The target is a carboxymuconolactone decarboxylase family protein from Hyphomicrobiales.

Target sequence: MDLERFDKGMDTRKSVLSTEHVENTFRNVNDFTRPLQDMITEICWGQAWADPALDRPRRSILTLGILATLGRFAEFETHLRAGVRNGLTKAELQAMLTHIAVYCGMPIAVECARSMQKVLDAEPM

Starting antibody Fv, numbered sequentially along each chain: VH: QVQLQESGPGLVKPSETLSLTCSVSGASVSKNKWIWIRQPAGKGLEWIGRFLDSGYTDYNPSLRSRVTMSVDTSKNQFSLKLTSVTAADTAVYYCARMGRKKKKYLIIDYWGQGTLVTVSS VL: DIQMTQSPATLSASVGDRVSITCRASQSISNRLAWYQQKPGKAPKLLIYKASTLQSGVPSRFSGSGSGSEFTLTISSLQPDDFAIYYCQQLKYYLLTFGQGTKVEIK

Here is the predicted structure of the unmutated complex.
């Protein structure tokens, strides 16, 4: 485990998802899940998300598109809340729904729209 | 200026729990990264564990089953517990801060004075 | 785990001597190597980080070199205050590991 990448990953993870979210994650870590969580922190957050070549709103849009394609709507909602907090606009969310519909199909786009409505109702823009 | 001070019993009986506290001044315990290091007499330095500002703890595998670290934000302190001690755990114990240079390079920038803990009947 | 091996274990020298201590990592740590000085009854004091960068307040007679897996601490002109034990430490990878130490003593 690269210490600097892990440390940067922890800071990035907290900044994107929130300190509370990260604290809850590590409260539930055990010996079985720890290697996976260490890899997520170091690589996902310390390498991918920490790279300034793609700023956070653009990286959130990319991540949301991937999660929609995989049908991972719980993770989609988590990253949607993070994306809105980090600068995604309502117009961008609407444009993203259209893009998902064109490339992934209408049923997935409807599920994404339902998740977006839920998050927007809870967190006005 | 960050200052660290270890405190706790200097003598601990075999099979009991070693408990140490590090009092921190000049920095917030909740916003920094902390480590414990020990040094047996006439021997080198051994890292015990670290506590990150995210609540993440990470321990030396050789001690993991016996070590717990914790933070008390109200007293601005962090603590070490080492269970089931033996004479091999006799050492000077240091608390320290893991800091950064240029927002990137990890260092150990502040050390406590050290406290001797002797494990003896 | 990354093992840090220092040599020599003990170094006898006179005031004014140029001395060098080597530190070898069991695998590459890039330049994430720190050097510490420890005097009897005292905590270690950071001398050098990033293999060659002098910590603030450290005399310029101290210098560090190397990268990858081999590193050197050099004292260009040994002073009476420099008789101590010196440790290297890698900060690239978990688990934090230190060298065994090198004692620099008066000849």

Every structure and outcome here is computed, and none is measured.

## Variant 1

Q: If I introduce proline in place of heavy-chain Asp58 (CDR-H2) and glutamate in place of heavy-chain Lys104 (CDR-H3), does binding go down?

A: Yes, it is predicted to drop, so the starting design remains the incumbent. Proline forfeits the salt bridge to target Arg34, and heavy-chain Tyr56's packing and Thr57's backbone hydrogen bond to that arginine also disappear. This probably matters more than position 104, which only grazes target Glu4 either way.

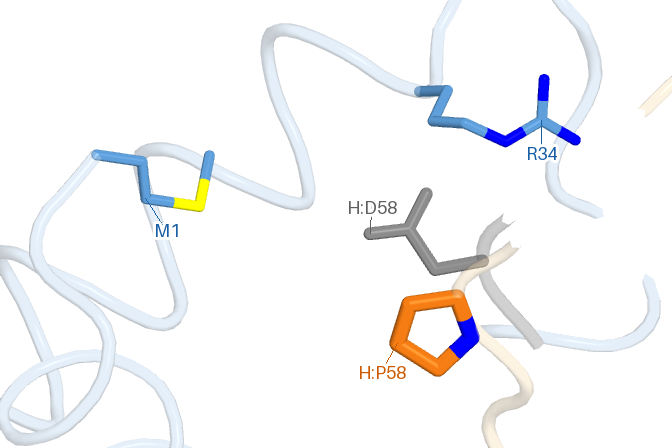
Proline in place of heavy-chain Asp58 with target Met1 and Arg34; close-ups show old side chains gray, new ones orange and target residues blue. Each close-up shows one of several predicted models, with close polar atoms joined by dashes; the discussion ignores those that don't recur across predictions.

## Variant 2

Q: Would you keep or drop a heavy chain with arginine in place of Tyr56 (CDR-H2), lysine in place of Arg100 and tryptophan in place of Tyr105 (both CDR-H3)?

A: Drop it; predicted binding suffers badly. No reliable pose emerges, so the cause is uncertain. Arg100 paired with target Asp11, and Tyr105 hardly reached the target. Tyr56 is the likeliest loss: it packed against target Phe6, Met10, Phe26 and Arg34 and hydrogen-bonded to Arg34 and Asp38.

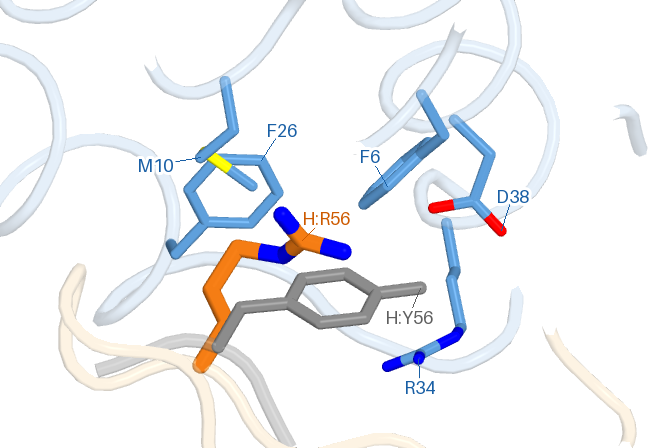
Arginine in place of heavy-chain Tyr56, overlaid on the earlier pose, with target Phe6, Met10, Phe26, Arg34 and Asp38.

## Variant 3

Q: Would alanine in place of heavy-chain Thr57 (CDR-H2) and asparagine in place of light-chain Tyr94 (CDR-L3) bind better or worse than the incumbent?

A: Better, by prediction, and both edits carry forward. The backbone hydrogen bonds to target Arg34 and Met1, respectively, survive the smaller side chains. Asn94 still packs against Met1 and adds target Leu3, while heavy-chain Arg64 no longer sits near the like-charged Arg34. Either change could help.

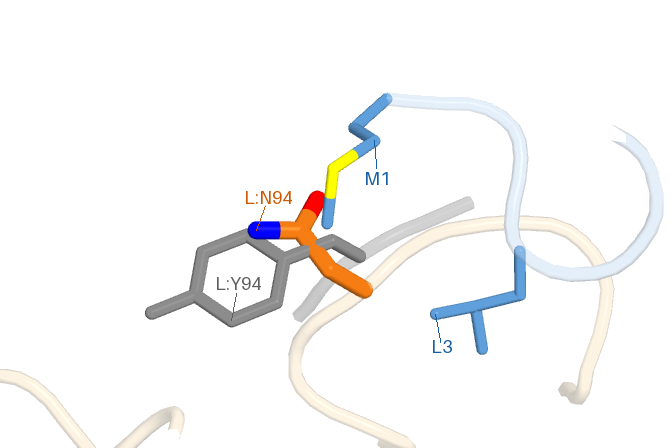
Asparagine in place of light-chain Tyr94, with target Met1 and Leu3.

## Variant 4

Q: Were the binder to carry phenylalanine in place of heavy-chain Gly55 (CDR-H2), tyrosine in place of heavy-chain Leu106 (CDR-H3) and histidine in place of light-chain Tyr93 (CDR-L3), how would it fare?

A: Likely better, and it becomes the incumbent. Where glycine offered almost nothing, Phe55 lies against target Met10, Lys14, Val22, Glu23 and Phe26, plausibly burying greasy helical surface. Tyr106 retains leucine's packing on target Leu3 and Glu4 and adds a hydrogen bond to Asp7. These gains apparently outweigh losing position 93's packing on target Asp2 and heavy-chain Arg100's salt bridge to target Asp11.

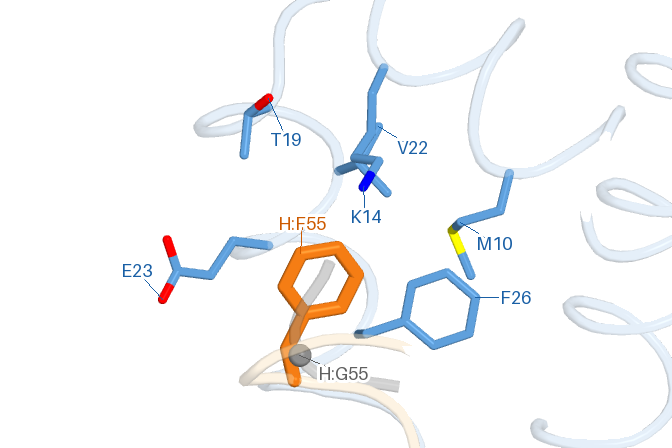
Phenylalanine in place of heavy-chain Gly55, with target Met10, Lys14, Thr19, Val22, Glu23 and Phe26.

## Variant 5

Q: If I introduce tryptophan in place of both heavy-chain Leu52 and Tyr56 (CDR-H2), and arginine in place of light-chain Lys92 (CDR-L3), does binding go down?

A: Yes, the model has it dropping. Arg92 preserves lysine's bonds to target Asp2 and Leu3. Trp56 still packs but loses tyrosine's hydrogen bonds to target Arg34 and Asp38. Trp52 adds target Asp7 to leucine's Phe6 and Met10, while heavy-chain Phe55 loses Met10, suggesting crowding.

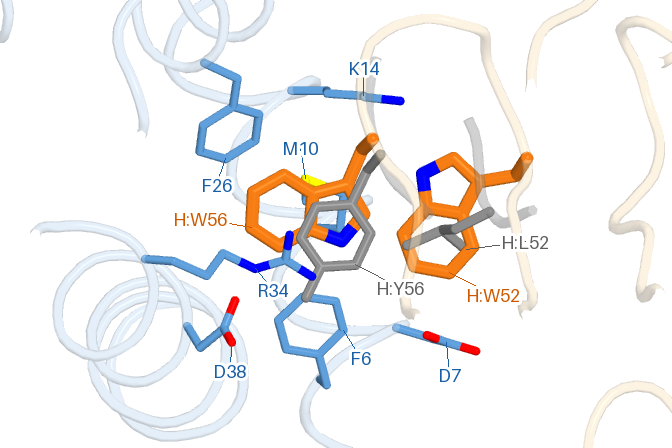
Tryptophans in place of heavy-chain Leu52 and Tyr56, with target Phe6, Asp7, Met10, Lys14, Phe26, Arg34 and Asp38.

## Variant 6

Q: Would you keep or drop serine in place of heavy-chain Tyr56 with threonine in place of light-chain Arg32 (CDR-L1)?

A: Drop it; computed binding falls steeply. Serine hydrogen-bonds to target Asp38 but supplies none of the ring's packing, and threonine gives up the salt bridge to target Glu4. The pose shifts, perhaps because two anchors go at once.

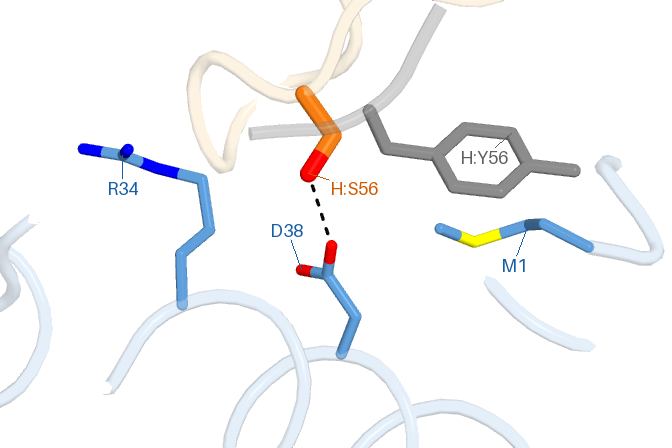
Serine in place of heavy-chain Tyr56, the old binder overlaid on the new pose, with target Met1, Arg34 and Asp38.

## Variant 7

Q: Would a heavy chain with tryptophan in place of Asp53 (CDR-H2) and tyrosine in place of Lys104 bind better or worse than the incumbent?

A: Worse, the prediction says. Trp53 packs against target Met10, Lys14, Glu23 and Phe26, and the previously peripheral position 104 now packs and hydrogen-bonds at target Asp11. However, Asp53's salt bridge to Lys14 goes, and heavy-chain Leu52 and Phe55 lose Met10. The new bulk may simply displace useful contacts.

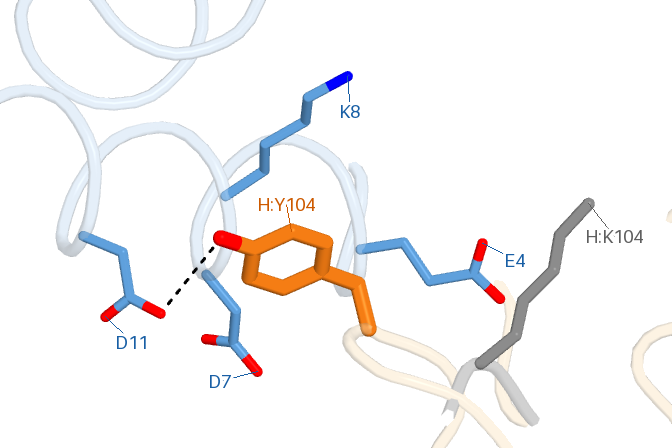
Tyrosine in place of heavy-chain Lys104, the old binder overlaid on the new pose, with target Glu4, Asp7, Lys8 and Asp11.

## Variant 8

Q: Were the heavy chain to carry threonine in place of Leu52 and phenylalanine in place of Ile108 (CDR-H3), how would it fare?

A: Likely better than the incumbent, which it replaces. The contacts do not explain why. Threonine surrenders leucine's packing on target Phe6 and Met10 and just brushes Asp7, while neither residue at 108 steadily touches the target.

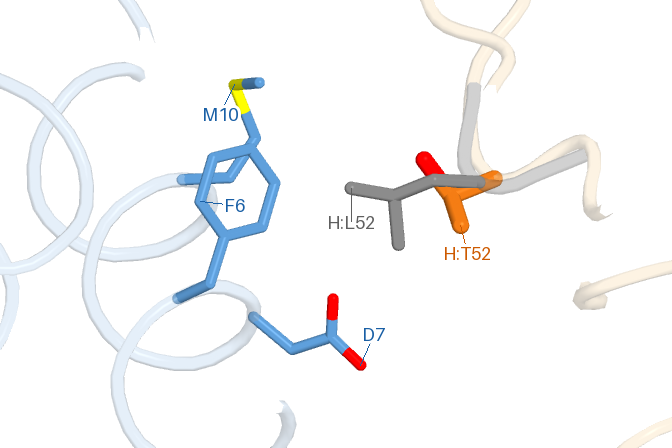
Threonine in place of heavy-chain Leu52, with target Phe6, Asp7 and Met10.

## Variant 9

Q: If I introduce glycine in place of heavy-chain Phe55, leucine in place of heavy-chain Tyr106 and tyrosine in place of light-chain His93, does binding go down?

A: Yes, it is expected to drop sharply. Reversing variant 4 uncovers the target patch around Val22 and Phe26, and Leu106 holds only target Leu3. Tyr93 regains target Asp2, apparently too little compensation. This supports the earlier edits as a group without isolating one.

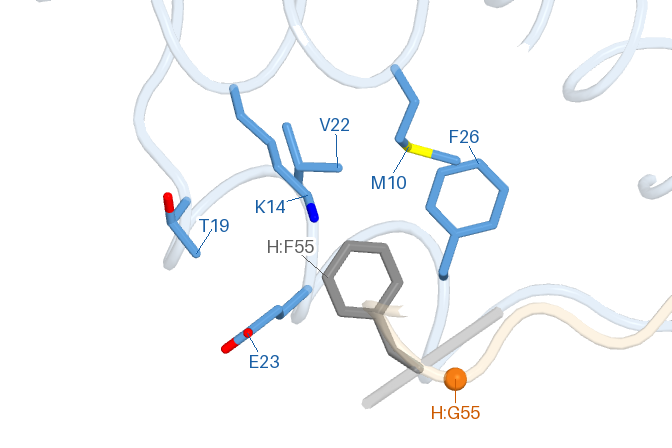
Glycine in place of heavy-chain Phe55, with target Met10, Lys14, Thr19, Val22, Glu23 and Phe26.

## Variant 10

Q: Would you keep or drop a heavy chain with isoleucine in place of Lys33 (CDR-H1) and arginine in place of Tyr106?

A: Drop it; modelled binding suffers. Arg106 trades a hydrogen bond to target Asp7 for a salt bridge and keeps Leu3, but stops packing against Glu4. Isoleucine scarcely reaches Asp7, where lysine packed. The new charge pair seemingly cannot repay the lost packing.

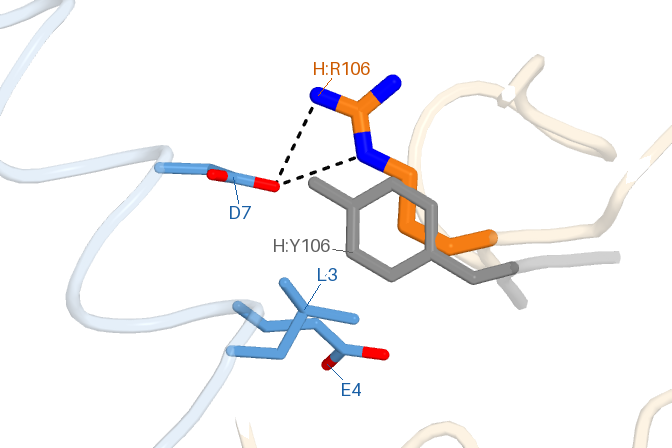
Arginine in place of heavy-chain Tyr106, with target Leu3, Glu4 and Asp7.

## Variant 11

Q: Would glutamate in place of heavy-chain Arg50 (CDR-H2) and valine in place of light-chain Leu96 (CDR-L3) bind better or worse than the incumbent?

A: Far worse, by prediction, and without a trustworthy pose. Arg50 packed against target Leu3 and formed a salt bridge with Asp7, whereas Leu96 only skimmed Leu3. Repulsion between glutamate and Asp7 is a plausible but unconfirmed cause.

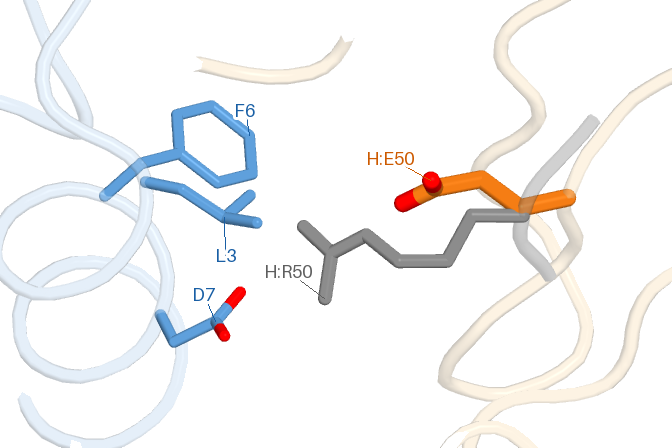
Glutamate in place of heavy-chain Arg50, with target Leu3, Phe6 and Asp7.

## Variant 12

Q: Were the heavy chain to carry threonine in place of Arg50 and phenylalanine in place of Tyr106, how would it fare?

A: Likely on par with the incumbent, which stays. Both positions lose their polar bonds to target Asp7, but heavy-chain Lys33 and Arg100 form salt bridges to it, possibly compensating. Phe106 packs against target Leu3, Glu4 and Asp7, suggesting that the ring matters more than its hydroxyl.

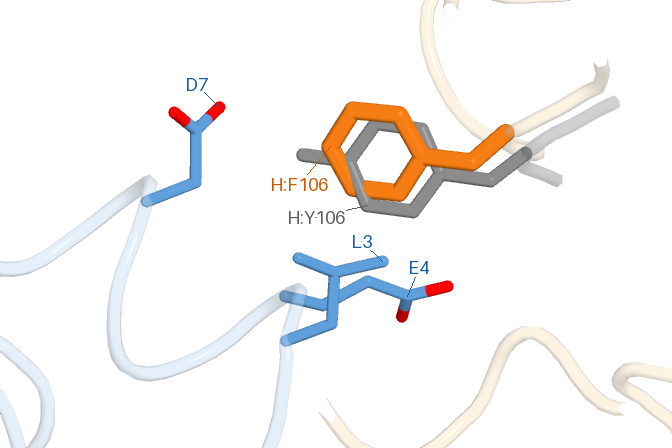
Phenylalanine in place of heavy-chain Tyr106, with target Leu3, Glu4 and Asp7.

## Variant 13

Q: If I introduce glutamate in place of heavy-chain Asp53 and asparagine in place of heavy-chain Tyr56, does binding go down?

A: Yes, predicted binding plunges. Glutamate keeps the charge yet loses the salt bridge to target Lys14, and heavy-chain Phe55 also loses Lys14. Asn56 retains only a hydrogen bond to target Arg34, again suggesting that a small polar side chain cannot replace tyrosine.

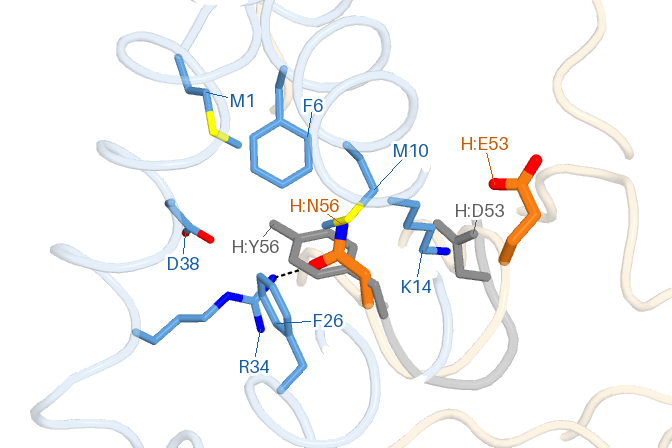
Glutamate in place of heavy-chain Asp53 and asparagine in place of Tyr56, with target Met1, Phe6, Met10, Lys14, Phe26, Arg34 and Asp38.

## Variant 14

Q: Would you keep or drop a heavy chain with tyrosine in place of Thr52, tryptophan in place of Asp58 and aspartate in place of Lys104?

A: Drop it; binding is computed to weaken. From formerly marginal positions, Tyr52 gains target Asp7, Met10 and Asp11, and Trp58 gains Met1 and Phe6. But heavy-chain Phe55 loses target Met10 and Lys14, and like charges meet: heavy-chain Asp104, Asp53 and Arg64 lie near target Glu4, Glu23 and Arg34, respectively. Crowding and repulsion may both contribute.

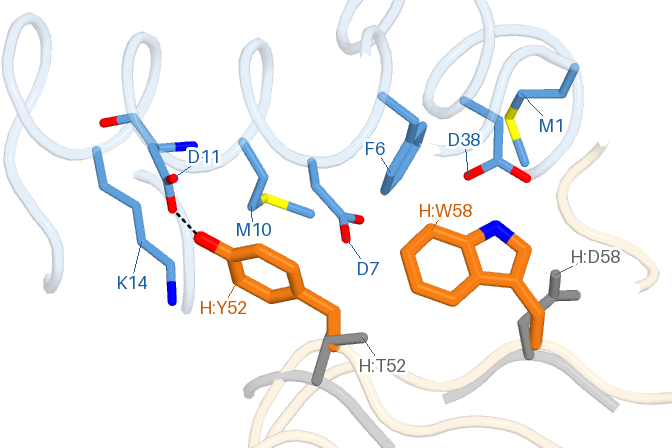
Tyrosine in place of heavy-chain Thr52 and tryptophan in place of Asp58, with target Met1, Phe6, Asp7, Met10, Asp11, Lys14 and Asp38.

## What this target wants

The best design is variant 8, which includes the edits of variants 3 and 4. It is predicted to bind far better than the start, with a confidently modelled interface.

Its sequence: VH: QVQLQESGPGLVKPSETLSLTCSVSGASVSKNKWIWIRQPAGKGLEWIGRFTDSFYADYNPSLRSRVTMSVDTSKNQFSLKLTSVTAADTAVYYCARMGRKKKKYYIFDYWGQGTLVTVSS VL: DIQMTQSPATLSASVGDRVSITCRASQSISNRLAWYQQKPGKAPKLLIYKASTLQSGVPSRFSGSGSGSEFTLTISSLQPDDFAIYYCQQLKHNLLTFGQGTKVEIK

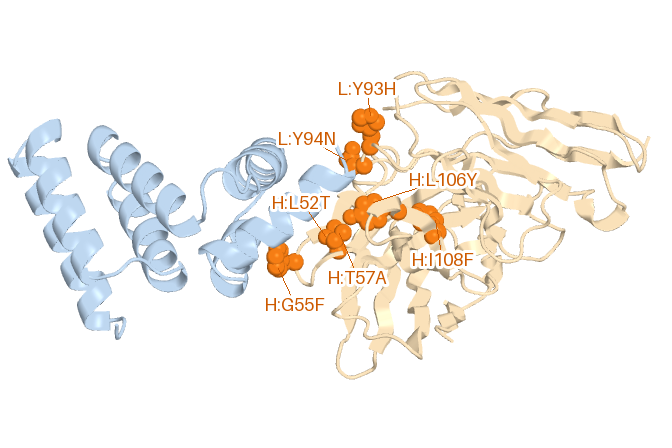
The final complex, target pale blue and binder pale orange, with side chains that differ from the start as orange spheres.

Although the edits always came in groups, the predictions favor three heavy-chain aromatics against the target's helices: phenylalanine at 55 over Met10, Val22 and Phe26, tyrosine at 56 combining packing with hydrogen bonds to Arg34 and Asp38, and tyrosine or phenylalanine at 106 over Leu3 and Glu4.

They also favor complementary charges: heavy-chain Asp53 for target Lys14, light-chain Arg32 and Lys92 for target Glu4 and Asp2, and a positive partner for target Asp7, such as heavy-chain Arg50. Backbone hydrogen bonds from heavy-chain 57 and light-chain 92 and 94 complete the interface, with smaller side chains sufficing at 57 and 94.

The predictions argue against replacing heavy-chain Tyr56, adding large rings at heavy-chain 52 or 53 that may crowd Phe55, and placing acidic residues beside target Glu4 or Asp7.